# Designing a minibinder for a Chloroflexota SWIM zinc finger protein

This site asks a binder to cover an exposed tryptophan and its nonpolar neighbors while also accommodating arginines and serine-bearing loops. Burying the first group means excluding water, whereas the second needs either water or well-placed polar partners. The target is a SWIM zinc finger family protein from Chloroflexota, possibly a single domain of it, and the binder has 66 residues in three helices.

Target sequence: MKPTDIKRLQKRSRVMRVTRVTPTTLVVYSRSNPQLQHIVTIEWDRRAGIRARCTCPWAQHGGAACSHVLAALNFLAAEKHRTISFWLNVDDARRQKHRVLTLRAGDGDVFITSRPADEEKAS

Starting binder: SPEERRRRYKGILRDAREELKLVNSPDDIEDHLIYARSFAEEVTDPEIKREFNELIRLIEEKLANQ

Predicted complex (target, then binder):
């Protein structure tokens, strides 16, 4: 499933609370209901890019670019001091002039660009 | 297969209706709305499309009652 508003989901994903359980398994929490949690599993595939699973209804039945998957990827990128952005159109991702990764999401792909996390410019 | 795809959509609809009972913030409810609209646009089976459109109405009603 390709969400019709990836940028809204991206914005939401940046404020979600995430904890890492294993190198590939993360838990994403609802802000309004702390008992509502979603388990995200990230798998790296050298040829196809990134695969992800989430226990949320929208992702569980076919892989997804849900906000929970985006949040988990934000968390992993932040551990490496990188900020990521998400795109539905590969040409938009390529215009960012950074390496493009592909998130395999069931019936459609989401494209990811990565840049160093913002920091004061060193002289 | 068509039958497997129909089963998949039915599972999504069932599970999304259940989770909708648990989401309580406008932001979480709006996320559900985005997903439901995405599936309604993607689906070509008229019956399944009607089910997603009905789910959209339920989500919109919940959002309006916040």
């Amino acid at each position: 499933m390709k969400p019709t508003d990836i940028k809204r989901l991206q914005k939401r994903s940046r404020v979600m609370r995430v904890t890492r359980v294993t190198p590939t398994t993360l838990v994403v929490y609802s802000r309004s209901n702390p008992q509502l949690q979603h388990i995200v599993t990230i798998e790296w595939d050298r040829r196809a890019g990134i695969r992800a699973r989430c226990t949320c209804p929208w992702a569980q039945h076919g892989g997804a670019a849900c906000s929970h998957v985006l949040a988990a990827l934000n968390f992993l990128a932040a551990e490496k001091h990188r900020t990521i952005s998400f795109w539905l159109n590969v040409d938009d991702a390529r215009r960012q002039k950074h390496r493009v990764l592909t998130l395999r999401a069931g019936d459609g792909d989401v494209f990811i660009t990565s840049r160093p996390a913002d920091e004061e410019k060193a002289s | 297969s068509p039958e497997e795809r129909r089963r998949r959509y039915k599972g999504i609809l069932r599970d999304a209706r259940e989770e909708l009972k648990l989401v309580n913030s406008p932001d979480d409810i709006e996320d559900h709305l985005i997903y439901a609209r995405s599936f309604a646009e993607e689906v070509t089976d008229p019956e399944i499309k009607r089910e997603f459109n009905e789910l959209i109405r339920l989500i919109e009603e919940k959002l309006a009652n916040q």

All structures and binding effects described here are predicted by computation, and none is measured.

At the start, binder helix 1 lies against target L36, P57, W58 and H61. Helix 2 runs from target R8 and R12 to M1 and W58, and helix 3 also reaches W58. Each trial edits the best design so far and is compared with it. Edited positions always belong to the binder.

## The aromatic patch and the arginine edge

Trial 1 changes R to Y at position 8, which rests on target H61, and F to R at position 39, which packs against target M1 and W58. The predicted effect is negative, and the edits are dropped. Both new residues keep those contacts, and R39 adds a salt bridge to target D107. Placing a charge against nonpolar side chains may cost more than the bridge returns, although Y8 could also be responsible.

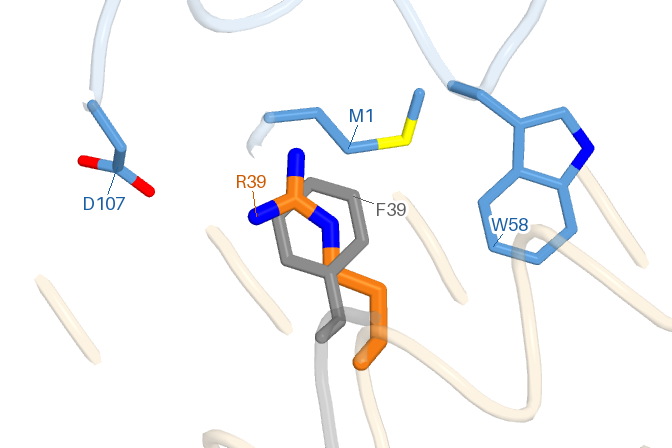
F to R at position 39 beside target M1, W58 and D107, with the old side chain gray, the new one orange and target residues blue. Throughout, dashed lines are the polar contacts of just the one model drawn; the text follows the consensus of the predictions, so the two can differ.

Trial 2 makes S to K at position 25, a loop residue that grazes target S32, and E to D at position 30, which packs and pairs with target R8. Here the predicted effect is positive, and both edits are carried forward. K25 lies along target R31 and S32, forming a backbone hydrogen bond to S32, while D30 bridges target R8 and R12. A closer loop fit and a better-placed carboxylate are both plausible causes.

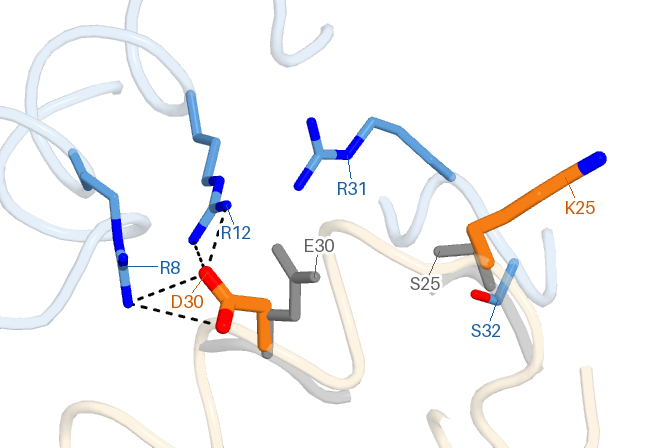
E to D at position 30 and S to K at position 25, with target R8, R12, R31 and S32.

## Polar contacts along helices 1 and 2

In trial 3 the edit is E to I at position 19, where glutamate packs on target L36 and P57 and hydrogen bonds to target H38. Its predicted effect is negative. Isoleucine retains only the P57 contact, suggesting that this position benefits from both the reach and the polar tip of glutamate.

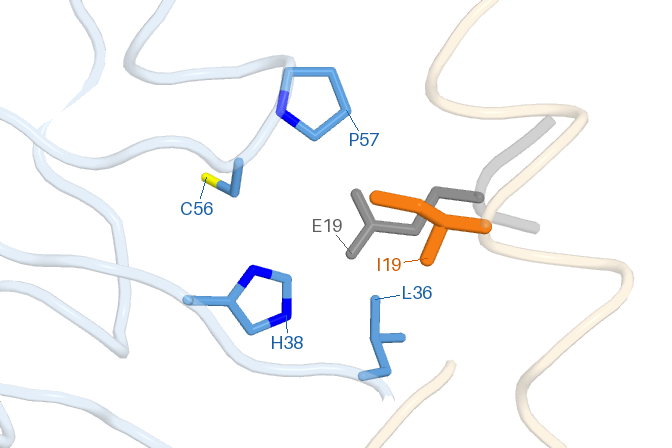
E to I at position 19, with target L36, H38, C56 and P57.

Trial 4 combines D to E at position 27, which forms salt bridges with target R12 and R31, and N to D at position 53, which has no lasting target contact. The pair has a negative predicted effect. E27 packs against both arginines but bridges only R31, and D53 stays off the target. Altered charge pairing or the new charge in helix 3 could account for the loss.

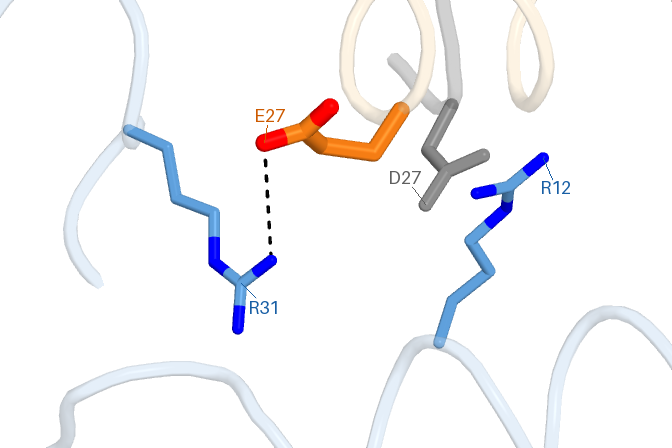
D to E at position 27, with target R12 and R31.

Trial 5 changes S to D at position 38. The serine touches target M1 and hydrogen bonds to target T4, including its backbone. The prediction is negative. Aspartate preserves these interactions, but binder K25 loses its bond to target S32 and binder D27 its bridge to target R12. The cost may come from these shifts or from partly burying a carboxylate.

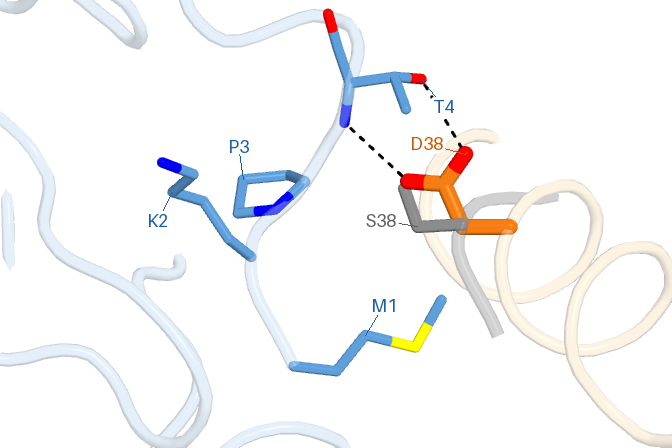
S to D at position 38, with target M1, K2, P3 and T4.

Trial 6 pairs D to E at position 27, the partner of target R12 and R31, with E to G at position 42, whose charge sits near the like charge of target D107. A large negative effect is predicted. E27 only brushes R12, and G42 makes no stable contact. Glycine removes the repulsion but may loosen helix 2, which would fit binder Y35 losing touch with target M1.

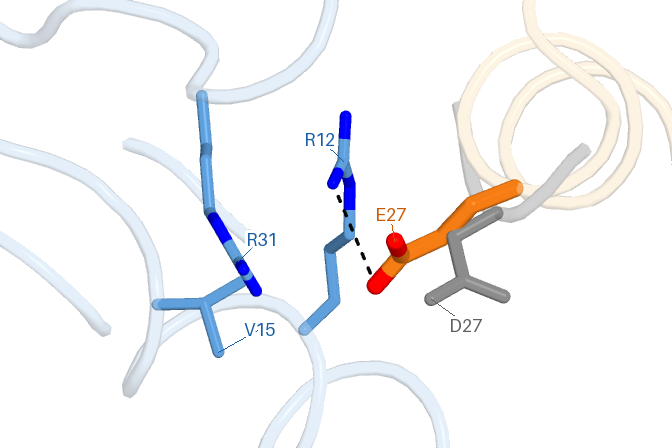
D to E at position 27, with target R12, V15 and R31.

Trial 7 makes E to A at position 19 and Y to A at position 35. E19 contacts target L36, H38 and P57, while Y35 packs among target M1, L9, W58 and C66 and hydrogen bonds to target S67. The predicted effect is strongly negative. The binder can no longer be placed reliably, probably because both helices lose substantial contact surface at once.

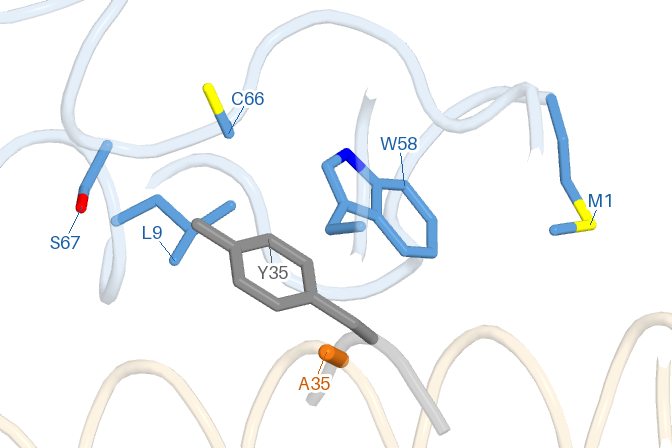
Y to A at position 35, with target M1, L9, W58, C66 and S67.

Trial 8 introduces D to W at position 28, which pairs with target R31 and hydrogen bonds to target S32, and S to L at position 38, beside target M1 and T4. This too is strongly negative in the prediction. The binding orientation is too uncertain to assign new contacts. Bulky nonpolar groups may crowd these polar spots, and neither can replace the side-chain bonds of its predecessor directly.

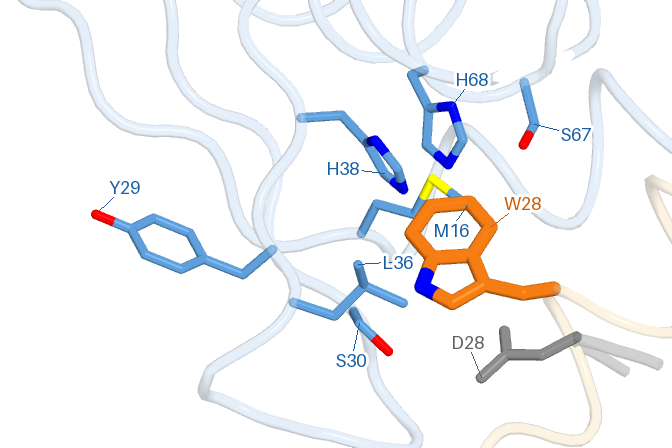
D to W at position 28, with the variant overlaid on the earlier design's pose and target M16, Y29, S30, L36, H38, S67 and H68 drawn.

## Helix 2 from R12 to W58

Trial 9 changes D to N at position 27, opposite target R12 and R31, and F to Y at position 39, against target M1, W58 and G62. The predicted effect is negative. N27 trades its salt bridges for a backbone hydrogen bond to R12, and Y39 gains a hydrogen bond to the W58 backbone. These additions apparently fail to offset the lost charge pairing or the cost of burying a hydroxyl.

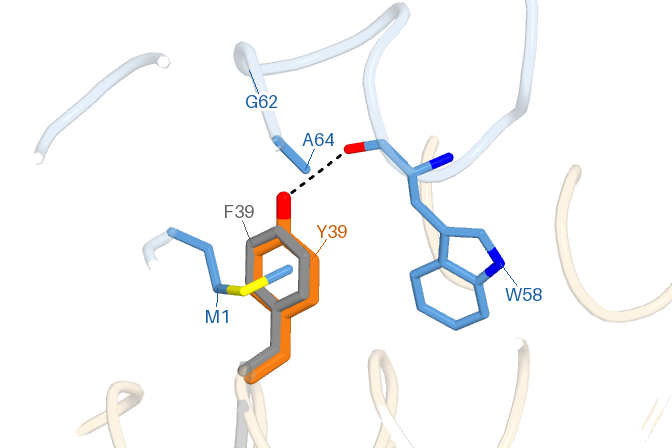
F to Y at position 39, with target M1, W58, G62 and A64.

Trial 10 joins D to E at position 27, still paired with target R12 and R31, to Y to M at position 35, which touches target M1, L9, W58, C66 and S67. The predicted effect is positive, and this becomes the best design so far. M35 gives up the S67 hydrogen bonds and packs on target M1, P3, W58 and C66. E27 rests on R12 and hydrogen bonds to target S32. Flexible methionine may fit this nonpolar pocket better, but E27 appears in losing pairs as well as this one, and neither edit is isolated.

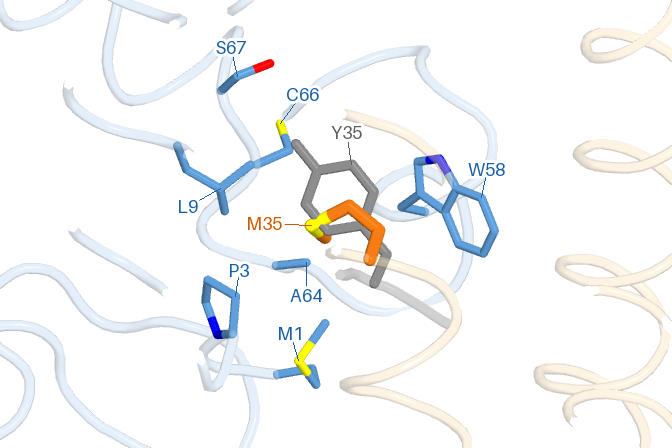
Y to M at position 35, with target M1, P3, L9, W58, A64, C66 and S67.

## The binder loop and the margins of the site

Trial 11 makes R to L at position 14 and V to N at position 23, which lightly touch target H61 and L36, respectively. The predicted effect is large and negative. L14 loses contact, and N23 only skims target S30, S32 and L36. These small contact changes do not explain so large a loss.

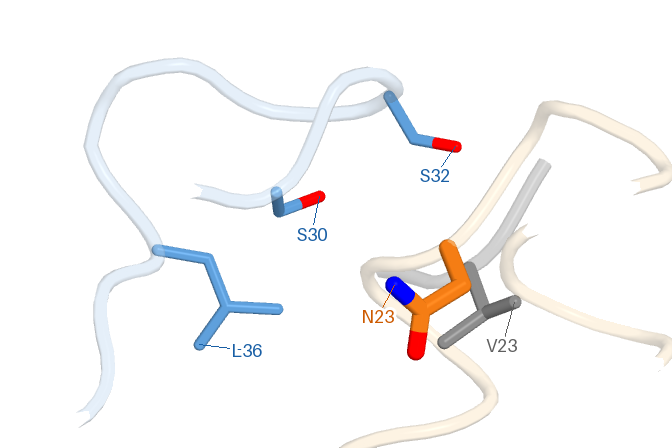
V to N at position 23, with target S30, S32 and L36.

In trial 12 the edits are I to G at position 34, which packs on target R8 and L9, and F to D at position 52, at the fringe of target W58. A strongly negative effect is predicted. G34 leaves its patch uncovered, D52 remains marginal, and binder H32 loses its packing on W58. A helical glycine and a charge replacing a likely core residue could each also destabilize the binder.

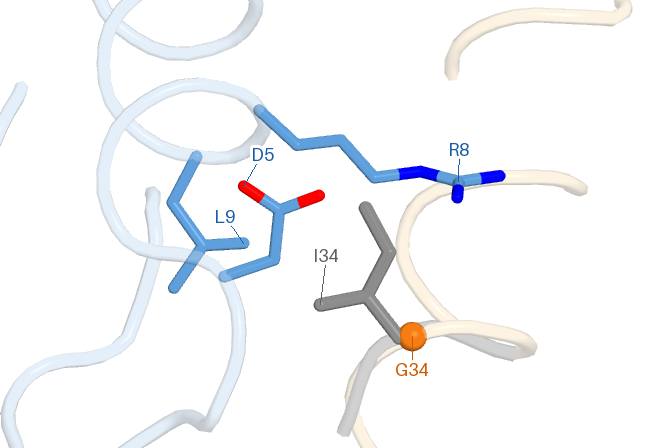
I to G at position 34, with target D5, R8 and L9.

Trial 13 changes K to L at position 25, which rests on target S32, and D to S at position 30, which pairs with target R8. Together they have a negative predicted effect. L25 packs on target R31 and S32 and bonds to S32 through its backbone, while S30 makes no persistent contact. The missing salt bridge is the likelier cause.

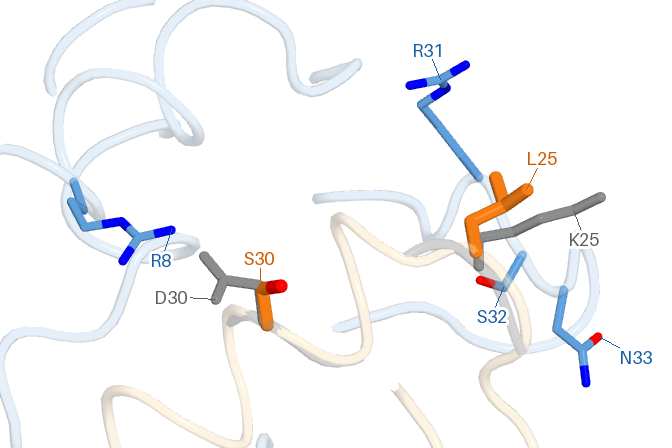
K to L at position 25 and D to S at position 30, with target R8, R31, S32 and N33.

## The surroundings of W58 and the ends of helix 1

Trial 14 is L to A at position 55, where helix 3 touches target W58. The predicted effect is essentially neutral, and leucine is retained. Alanine no longer reaches W58, so this contact appears dispensable, perhaps because helices 1 and 2 already cover the ring.

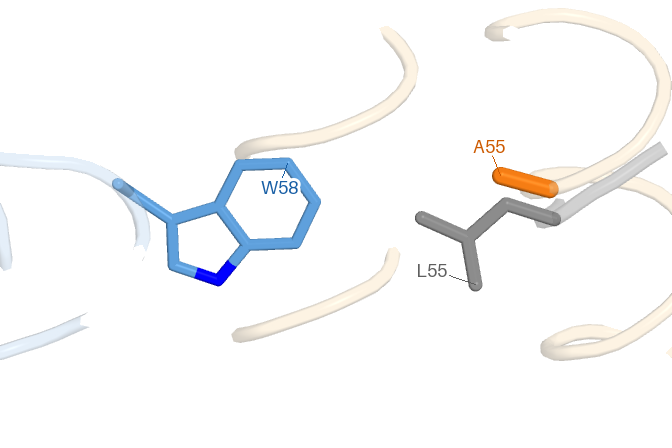
L to A at position 55, with target W58.

Trial 15 makes D to L at position 15, which packs on target P57 and hydrogen bonds to target H61, and E to P at position 42, which touches target M1. The predicted effect comes out negative. L15 packs on target P57 and Q60 without the hydrogen bond, and P42 loses contact. Either the missing bond or proline's distortion of the helix could be responsible.

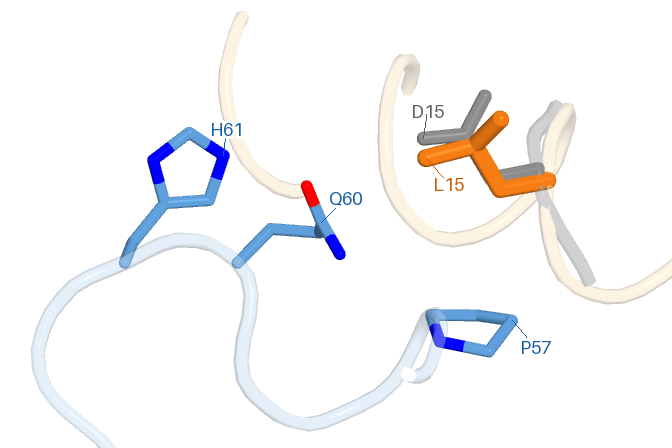
D to L at position 15, with target P57, Q60 and H61.

Trial 16 changes L to I at position 22, whose backbone hydrogen bonds to target N33. The predicted effect is positive, and isoleucine is carried forward. The same backbone bond persists, and no new contact explains the gain. The branched side chain may subtly adjust the end of helix 1.

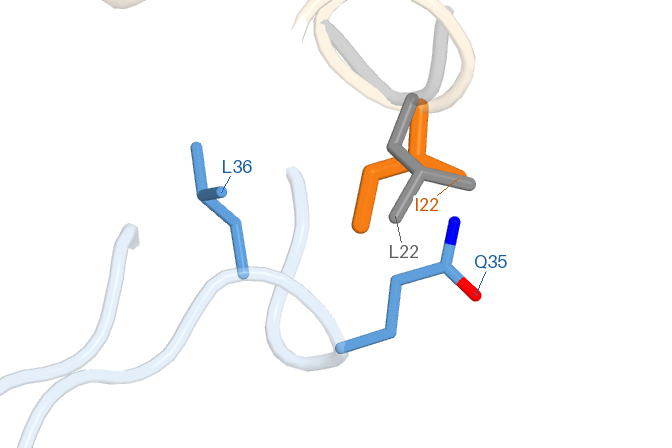
L to I at position 22, with target Q35 and L36.

## The target-facing side of helix 2

Trial 17 combines V to F at position 23, against target L36, with D to E at position 31, which hydrogen bonds to target S67. The prediction is strongly negative. F23 still packs on L36, and E31 adds packing on target L9 and a salt bridge to target R12. However, binder I22 loses its bond to target N33 and binder M35 its contact with target C66, suggesting that the larger side chains displace their neighbors.

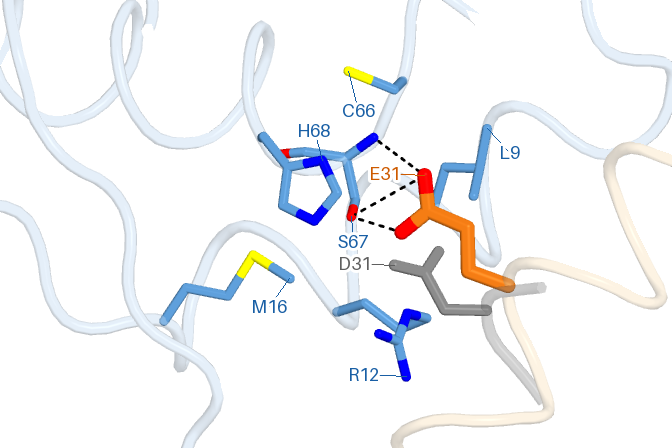
D to E at position 31, with target L9, R12, M16, C66, S67 and H68.

Trial 18 makes R to I at position 14, which grazes target H61, and F to V at position 39, which packs on target M1 and W58. The pair gives a large negative predicted effect. I14 is out of contact, V39 scarcely reaches either partner, and binder A16 loses W58. Valine is probably too small here, though R14 is also replaced in trial 11 and its loss may contribute.

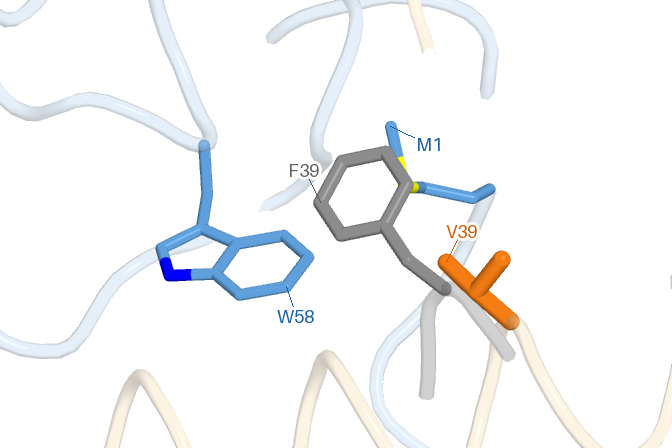
F to V at position 39, with target M1 and W58.

Trial 19 tests D to S at position 30 alone, removing the carboxylate paired with target R8. The predicted effect is strongly negative. Serine hydrogen bonds to R8, but a neutral hydroxyl appears to be a poor substitute for the charge. This agrees with trial 13, whose smaller loss hints that L25 partly compensates.

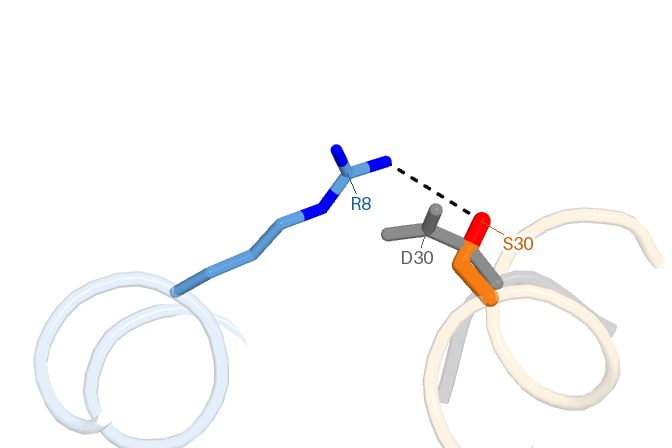
D to S at position 30, with target R8.

## What the target asks of a binder

The best design overall comes from trial 16. It carries I22, K25, E27, D30 and M35 in place of the starting residues, has a confidently modelled interface, and is predicted to bind far better than the start.

Final binder: SPEERRRRYKGILRDAREELKIVNKPEDIDDHLIMARSFAEEVTDPEIKREFNELIRLIEEKLANQ

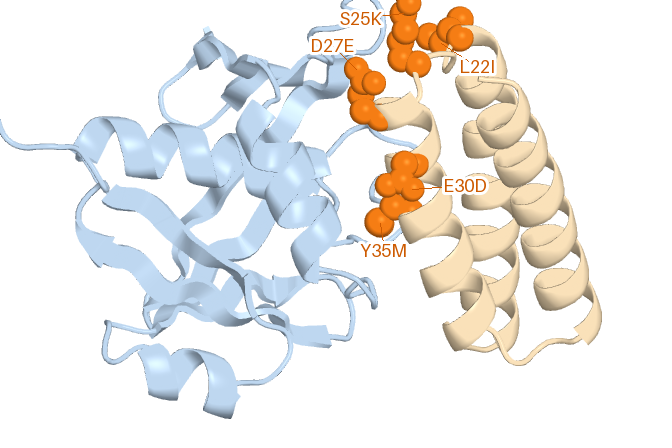
The final complex, with the target pale blue, the binder pale orange and side chains that differ from the start as orange spheres.

The predictions favor nonpolar cover for target M1, L9 and W58, supplied by binder I12, A16, I34, M35 and F39. Around it, they favor an acid at binder position 30 for target R8, glutamate at 19 for target H38, and small, uncharged serine at 38 for target T4. Single edits support these three choices, as well as isoleucine over leucine at 22. Binder D15, D28 and D31 complete the polar rim, meeting target H61, R12 and S67, respectively, although the evidence for them comes from paired edits. The contact made by binder L55 seems optional.

The predictions disfavor replacing these polar contacts with nonpolar bulk, shrinking the side chains that cover the nonpolar patch, and introducing glycine or proline into helix 2, mostly on the evidence of paired edits. Extra salt bridges or hydrogen bonds do not by themselves improve predicted binding, and are best added only where the surrounding fit is preserved.